Interviewer: How does a small protein grip a surface where aromatic rings lie among lysines, arginines and aspartates? It has to cover greasy groups without stranding charged ones away from water. That is the problem at this site on an NYN domain-containing protein from candidate-phyla bacteria.

The target sequence is: MQIDKMGENKSKIKVYVDGANMFYAQKKLGWSFDWVKIKNKIEYEGELIECRYYTALKEGDEKMQSYLRYLDAVGFLPITKPLKKISEGDSFVYKANFDVEITADILLDKTNIDEIILFSGDSDFQYLLKRLKDAGKKVSIFSSKKTISWELKLVASNIIYFEKIRELIERKQNRPDFSERSVKLH

The starting minibinder, 65 residues long, is: QELTEEERDARNMPRAKAFVRRRYPENAAIVISFLNTGDASALNEEHLHVLNVVFGKLFFGADKQ

Computed backbone of the complex, before any changes:
């Protein structure tokens, strides 16, 4: 592997993805992400130690299960819990909130890393970001301008907006060119 | 009235496989094998990009107007 010069100064990165928030962001953006391109972008910038993708999973949801296996193959470790049905007025919604799980995983991690990347715009992470900044941790937020909370904007040191990197990460509907491509997968 | 989530998912998977055969015939066998079995061992990066198109359609309905 010929990455010695980059490896000498490589930032060690862990990635935490709020899955439901990212579905919401893509719906509001009107375009969707290619998670392979996202992973490749992050790996170009530093040493990617771990990627976690947090989402609830209803038993028997074959579509979501297939998607999670795909994300795992890309390199995003699925972290799941049962999807809960919550009553809301005369109807119900399925809710999945991973604020506690993501926060606990970040704060209890004793690994020596240089950067934490959080994919979310949820205001519930405001206090976490304050505490990480106070501890001297570098935190970058990936979010949409359309969905990021004001609370996160107030405290985040670095925000990467999906709108500004669209050409790098957008899922294209064009037919891929397969003739010369070769990539290593898990 | 409306299909349940399970009934929609069953219909969506056959549509996804038909879409892959039609639009990505060179990669269809491996991509469909993954959709059927969950075994990722044969996937390459092109297959992952095809699957990203598939899952984008399944979750976001990125149809042309």
């Amino acid at each position: 592997m010929q990455i010695d010069k980059m490896g000498e100064n490589k930032s060690k990165i862990k990635v935490y993805v709020d899955g439901a928030n990212m579905f919401y962001a893509q719906k509001k953006l009107g375009w969707s992400f290619d998670w392979v391109k996202i992973k490749n972008k992050i790996e170009y910038e530093g040493e990617l130690i771990e990627c976690r993708y947090y989402t609830a999973l209803k038993e028997g949801d074959e579509k979501m299960q297939s998607y999670l296996r795909y994300l795992d193959a890309v390199g995003f470790l699925p972290i799941t819990k049962p999807l809960k049905k919550i009553s809301e007025g005369d109807s119900f919604v399925y809710k999945a909130n991973f604020d506690v799980e993501i926060t606990a995983d970040i704060l209890l991690d004793k690994t020596n890393i240089d950067e934490i990347i959080l994919f979310s715009g949820d205001s519930d992470f405001q206090y976490l970001l304050k505490r990480l900044k106070d501890a001297g941790k570098k935190v970058s937020i990936f979010s949409s301008k359309k969905t990021i909370s004001w609370e996160l904007k107030l405290v985040a040191s670095n925000i990467i907006y999906f709108e500004k990197i669209r050409e790098l990460i957008e899922r294209k509907q064009n037919r891929p060119d397969f003739s010369e491509r070769s990539v290593k997968l898990h | 009235q409306e299909l349940t989530e399970e009934e929609r998912d069953a219909r969506n998977m056959p549509r996804a496989k038909a879409f892959v055969r039609r639009r990505y015939p060179e990669n269809a066998a491996i991509v469909i094998s993954f959709l059927n079995t969950g075994d990722a061992s044969a996937l390459n990066e092109e297959h992952l990009h095809v699957l990203n198109v598939v899952f984008g359609k399944l979750f976001f309905g990125a149809d042309k107007q």

Designer: All the structures and binding outcomes here are computed predictions, with no measurement behind them. The binder meets the target mainly through its third helix. Each mutant is compared with the baseline, the best binder design so far.

Interviewer: What does L58→Y do in that third helix?

Designer: L58 rests against target K63 and hydrogen-bonds to it through the backbone. The mutant is predicted to bind far worse. Y58 finds no steady partner, the binder shifts, and its F59 leaves target F23, M64 and Y67. The larger ring probably cannot fit without dislodging that neighbour.

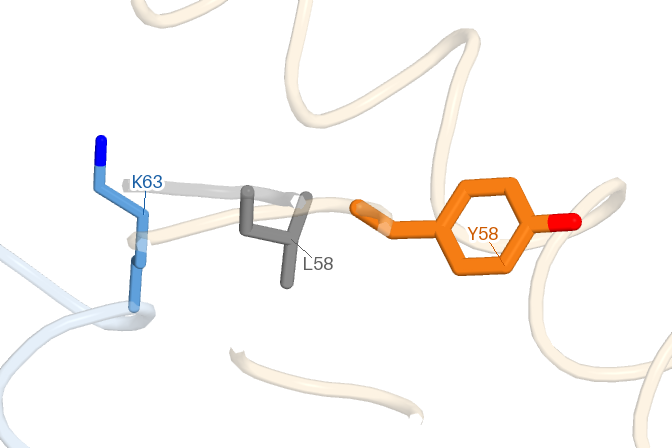
L58→Y near target K63, with the old side chain gray, the new one orange and target residues blue. Here and below, any dashes link polar atoms that lie close in one sampled model; the description keeps to bonds found in a majority of the models.

Interviewer: And R23→D, in the first helix?

Designer: R23 only grazes target Q173 and R175. The predicted effect is positive, making this the baseline. D23 has no steady contact in this model, so the gain may come from replacing a positive charge with a negative one near a basic loop.

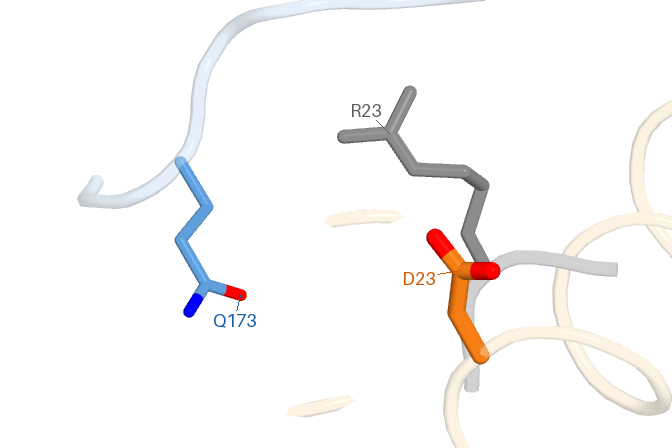
R23→D beside target Q173.

Interviewer: What about K57→F, back in the third helix?

Designer: K57 brushes target R171. This mutant is expected to be a stronger binder, and the mutation is kept. F57 lies against target F178, while binder L48 gains target A73. Added packing and less charge repulsion could both contribute.

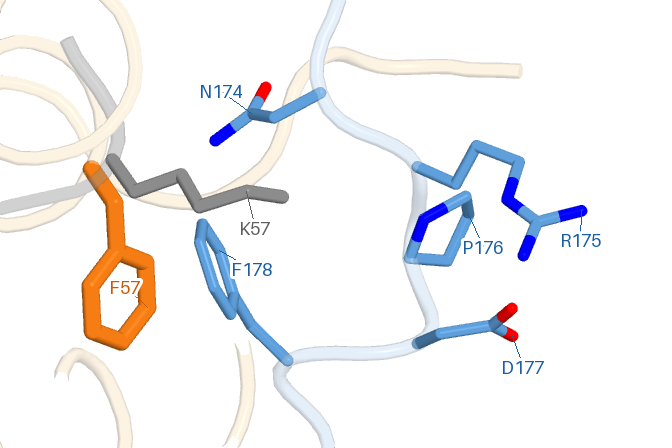
K57→F beside target N174 through F178.

Interviewer: How does H49→Y fare, earlier in that helix?

Designer: H49 hydrogen-bonds to target D34 and touches V36 and K37. The predicted effect is neutral, so histidine stays. Y49 has no lasting contact, but binder N52 gains hydrogen bonding to target R171, which may compensate.

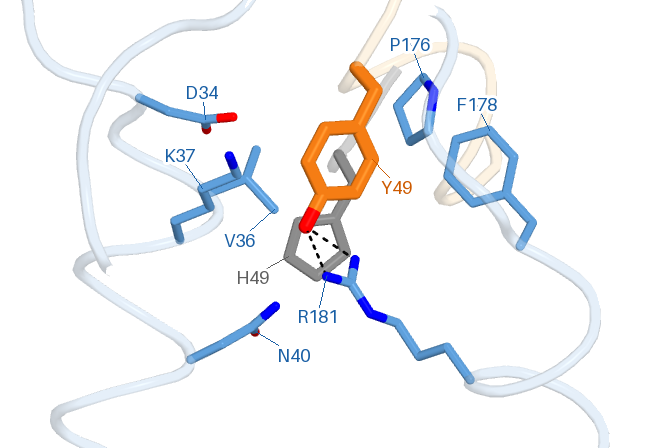
H49→Y with target D34, V36, K37 and N40.

Interviewer: What happens with G61→D, toward the helix's end?

Designer: Binder G61 has no regular partner on the target. The mutant is predicted to bind better and becomes the baseline. The new aspartate forms a salt bridge with target R171, and the backbone of binder G56 hydrogen-bonds to the same arginine. Together they plausibly anchor this end of the helix.

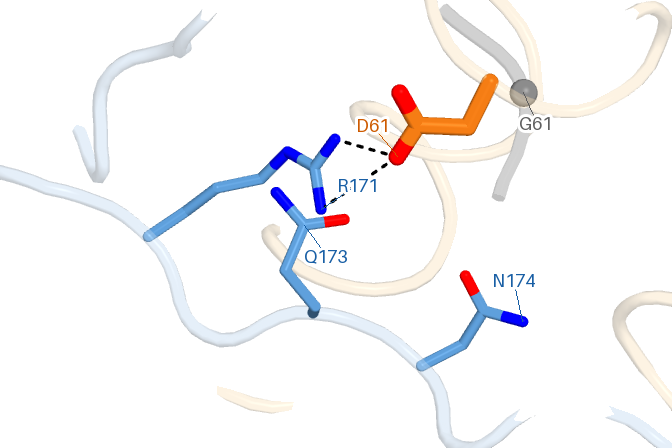
G61→D with target R171, Q173 and N174.

Interviewer: And R22→Y, in the first helix?

Designer: R22 lies along target R175, despite their like charges, and hydrogen-bonds to its backbone. The predicted effect is strongly negative. No reliable bound arrangement emerges, so I can only suggest that a rigid ring cannot reproduce arginine's flexible reach to that backbone.

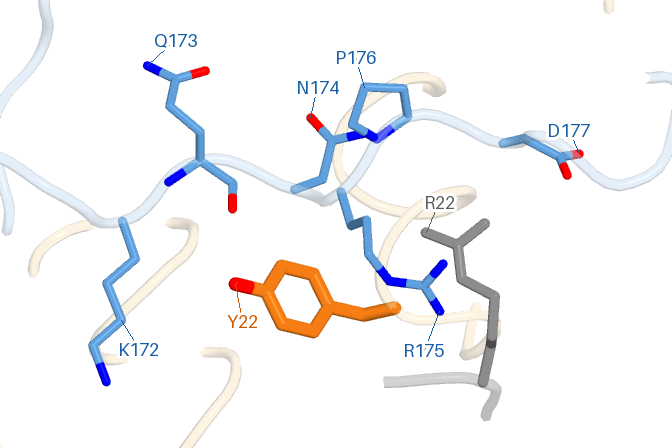
R22→Y, laid onto the baseline pose, beside target K172 through D177.

Interviewer: What about nearby F19→M?

Designer: F19 touches target N174. The mutant is predicted to bind about as well, and the baseline stands. Methionine keeps that contact, suggesting that it does not require a ring.

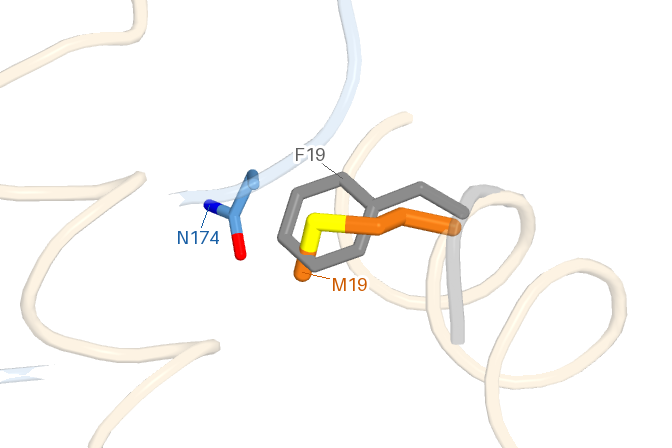
F19→M beside target N174.

Interviewer: What does G56→Y do in the third helix?

Designer: G56 makes that backbone hydrogen bond to target R171. The mutant is expected to be a weaker binder. Y56 presses against target S32 and R171, but binder D61 loses its salt bridge and binder F60 loses target S32. Glycine seems to leave room for its neighbours' interactions.

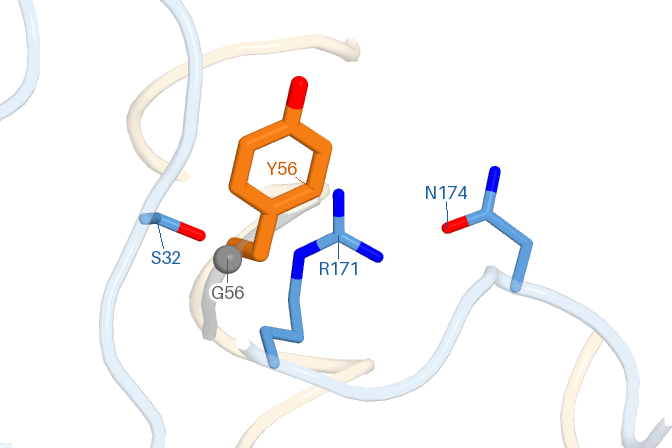
G56→Y with target S32, R171 and N174.

Interviewer: And F60→Q, a turn further along?

Designer: F60 nestles among target F23, Q26, K27 and S32. With glutamine, the design is predicted to bind far worse. Q60 merely skims target R171. A polar amide is probably a poor substitute for a ring that covers both an aromatic partner and the carbon stems of polar side chains.

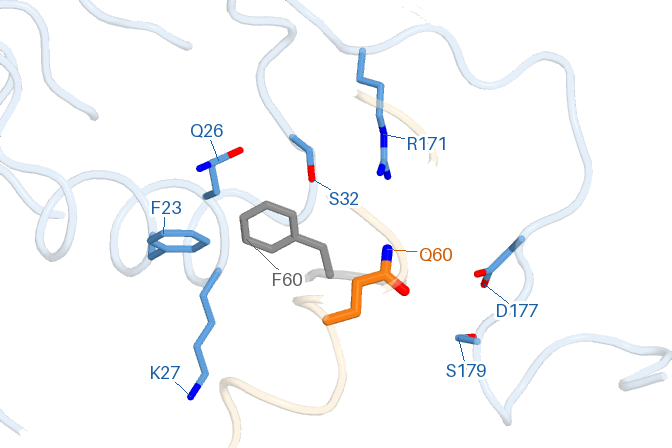
F60→Q with target F23, Q26, K27, S32 and R171.

Interviewer: How about F55→L, in the middle of that helix?

Designer: F55 sits against target S66, Y67 and Y70. The predicted effect is large and negative. Leucine reaches the same residues, so its partners alone do not explain the drop. It may fill the space less well than a flat ring, and binder L48 also loses target V36.

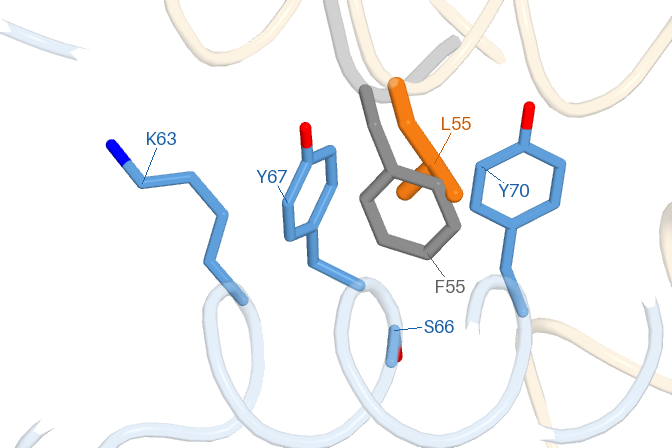
F55→L with target K63, S66, Y67 and Y70.

Interviewer: What follows from D61→H?

Designer: Binder D61 holds the salt bridge to target R171. This mutant is predicted to bind worse. Histidine still hydrogen-bonds to the arginine, but it is mostly uncharged, which suggests that the negative charge itself matters.

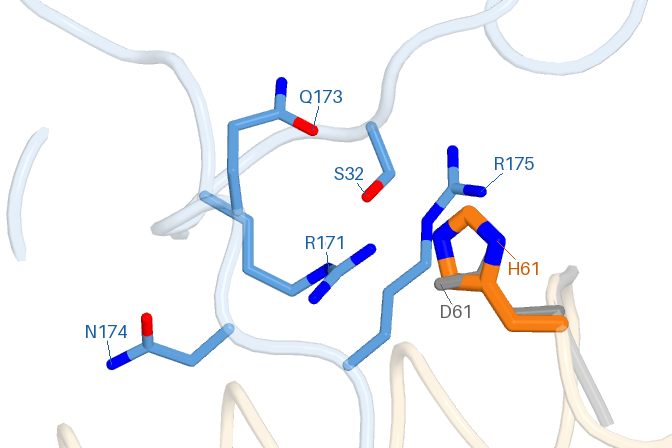
D61→H with target S32, R171, Q173 and N174.

Interviewer: And F55→D?

Designer: This replaces the ring lying against target S66, Y67 and Y70. A far weaker binder is expected, and it cannot be placed on the target with confidence. Burying a carboxylate there probably strips away its water without adequate compensation.

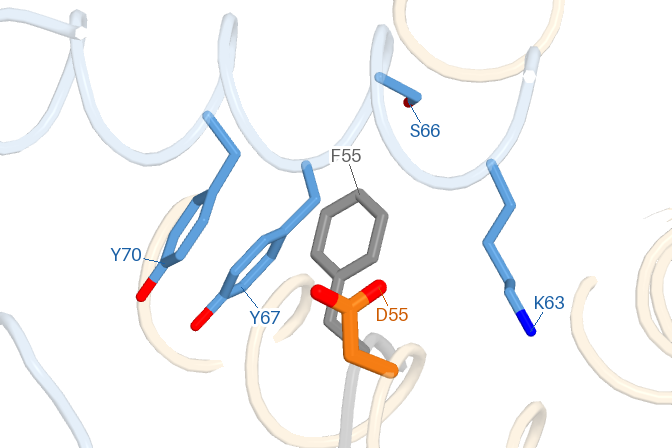
F55→D, overlaid on the baseline pose, with target S66, Y67 and Y70.

Interviewer: What about F55→Y?

Designer: The same contacts with target S66, Y67 and Y70 are at stake. Predicted binding is essentially unchanged, so phenylalanine stays. Tyrosine preserves the packing and adds hydrogen bonding to target S66. Across these substitutions, the aromatic ring appears to be what counts.

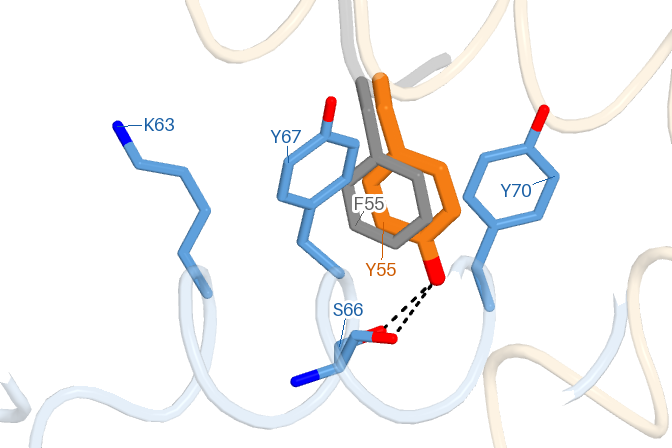
F55→Y with target K63, S66, Y67 and Y70.

Interviewer: How does R22→W fare?

Designer: R22 is the first helix's link to the backbone of target R175. The mutant is predicted to bind far worse, with no trustworthy placement. As with tyrosine, aromatic bulk apparently cannot stand in for a long, flexible hydrogen-bond donor.

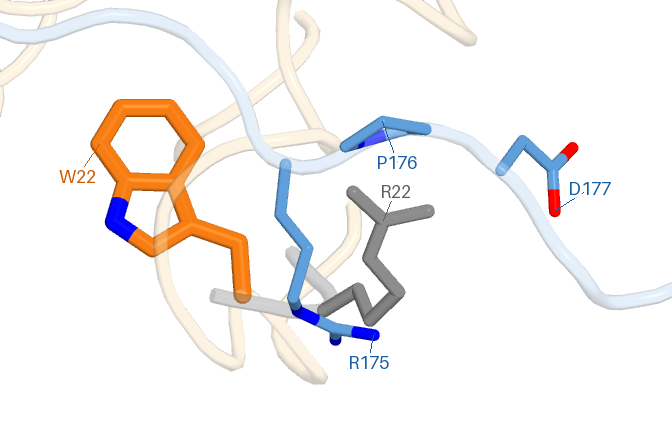
R22→W, laid onto the baseline pose, with target R175, P176 and D177.

Interviewer: And L51→Y, in the third helix?

Designer: L51 leans on target Y70. The predicted effect is sharply negative, leaving no dependable model of the complex. Binder F34, L48 and F55 also surround that target tyrosine, so a larger side chain may overcrowd the cluster.

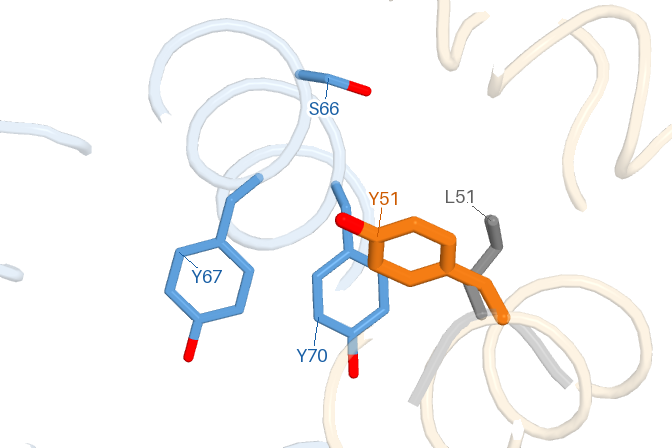
L51→Y, overlaid on the baseline pose, with target S66, Y67 and Y70.

Interviewer: What does F60→I do?

Designer: F60 spans target F23, Q26, K27 and S32. Isoleucine is expected to give a weaker binder. It retains only target K27. The loss is milder than with glutamine, suggesting that hydrophobicity helps but that covering this patch takes the ring's breadth.

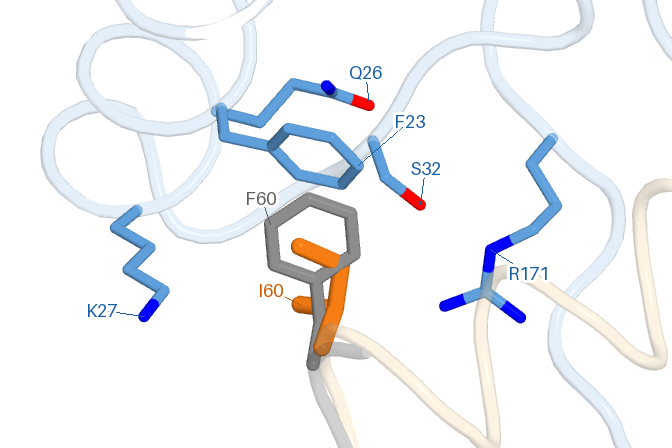
F60→I with target F23, Q26, K27 and S32.

Interviewer: What about L35→Y, in the second helix?

Designer: L35 scarcely reaches target S66. The predicted effect is negative. Y35 settles against that serine, while binder N52 trades its hydrogen bond to target D34 for one to the backbone of target F33. The same trade accompanies the neutral F19→M, so the contacts leave this loss unexplained.

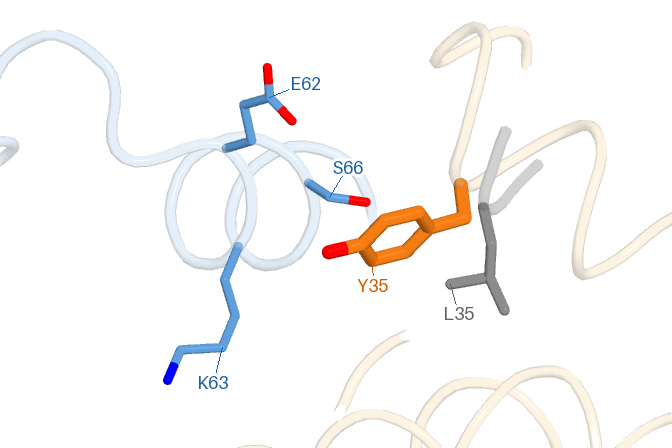
L35→Y with target E62, K63 and S66.

Interviewer: And D61→E?

Designer: Binder D61 pairs with target R171. The mutant is predicted to bind about equally well, and aspartate is retained. Glutamate keeps the salt bridge, although binder G56 loses its backbone hydrogen bond. Charge seems to matter more here than side-chain length.

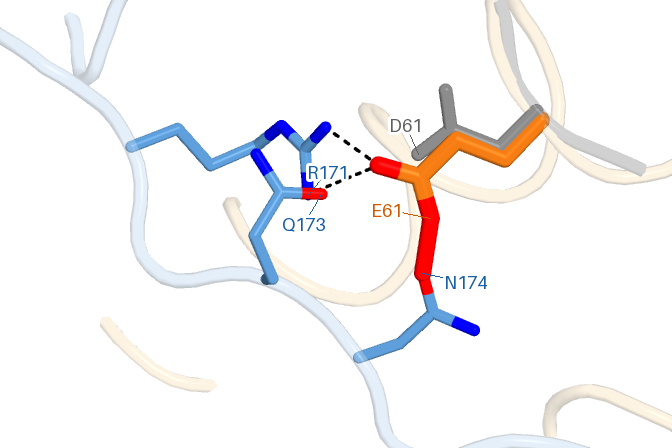
D61→E with target R171, Q173 and N174.

Interviewer: Which design comes out best overall?

Designer: The one carrying R23→D/K57→F/G61→D, which is predicted to bind far better than the start. In its model, binder D61 pairs with target R171, and binder D23 now forms a salt bridge with target R175. Binder F57 no longer shows steady contact with target F178, so the reason for its benefit remains uncertain.

Its sequence is: QELTEEERDARNMPRAKAFVRRDYPENAAIVISFLNTGDASALNEEHLHVLNVVFGFLFFDADKQ

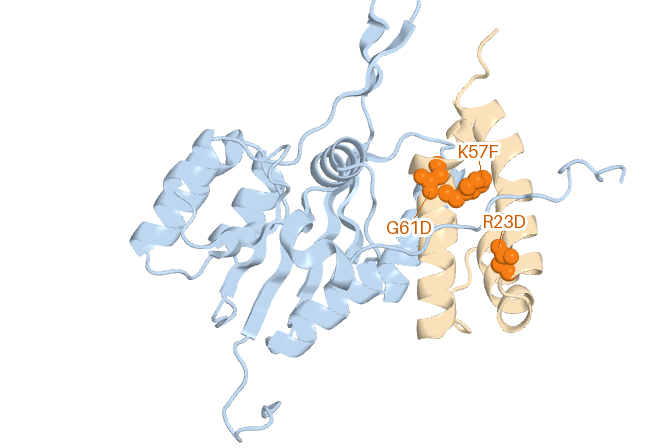
The whole final complex, with the target pale blue, the binder pale orange and the side chains of R23→D/K57→F/G61→D as orange spheres.

Interviewer: So what does this target want from a binder?

Designer: The predictions favor a helix with a closely fitted hydrophobic face. Binder position 55 wants phenylalanine or tyrosine against target Y67 and Y70, and position 60 does best with phenylalanine against target F23 and K27. Binder L48 and F59 extend that face, though neither is varied here. Leucine is preferred to tyrosine at binder positions 51 and 58, as is glycine at 56.

Along the target's basic loop, the predictions favor aspartate or glutamate at binder position 61, aspartate at 23, and phenylalanine over lysine at 57. Binder R22 is worth keeping despite its charge, apparently for its reach to the target backbone. They argue against swapping that arginine for an aromatic residue, removing the rings at 55 and 60, or adding bulk where it displaces a neighbour's contacts.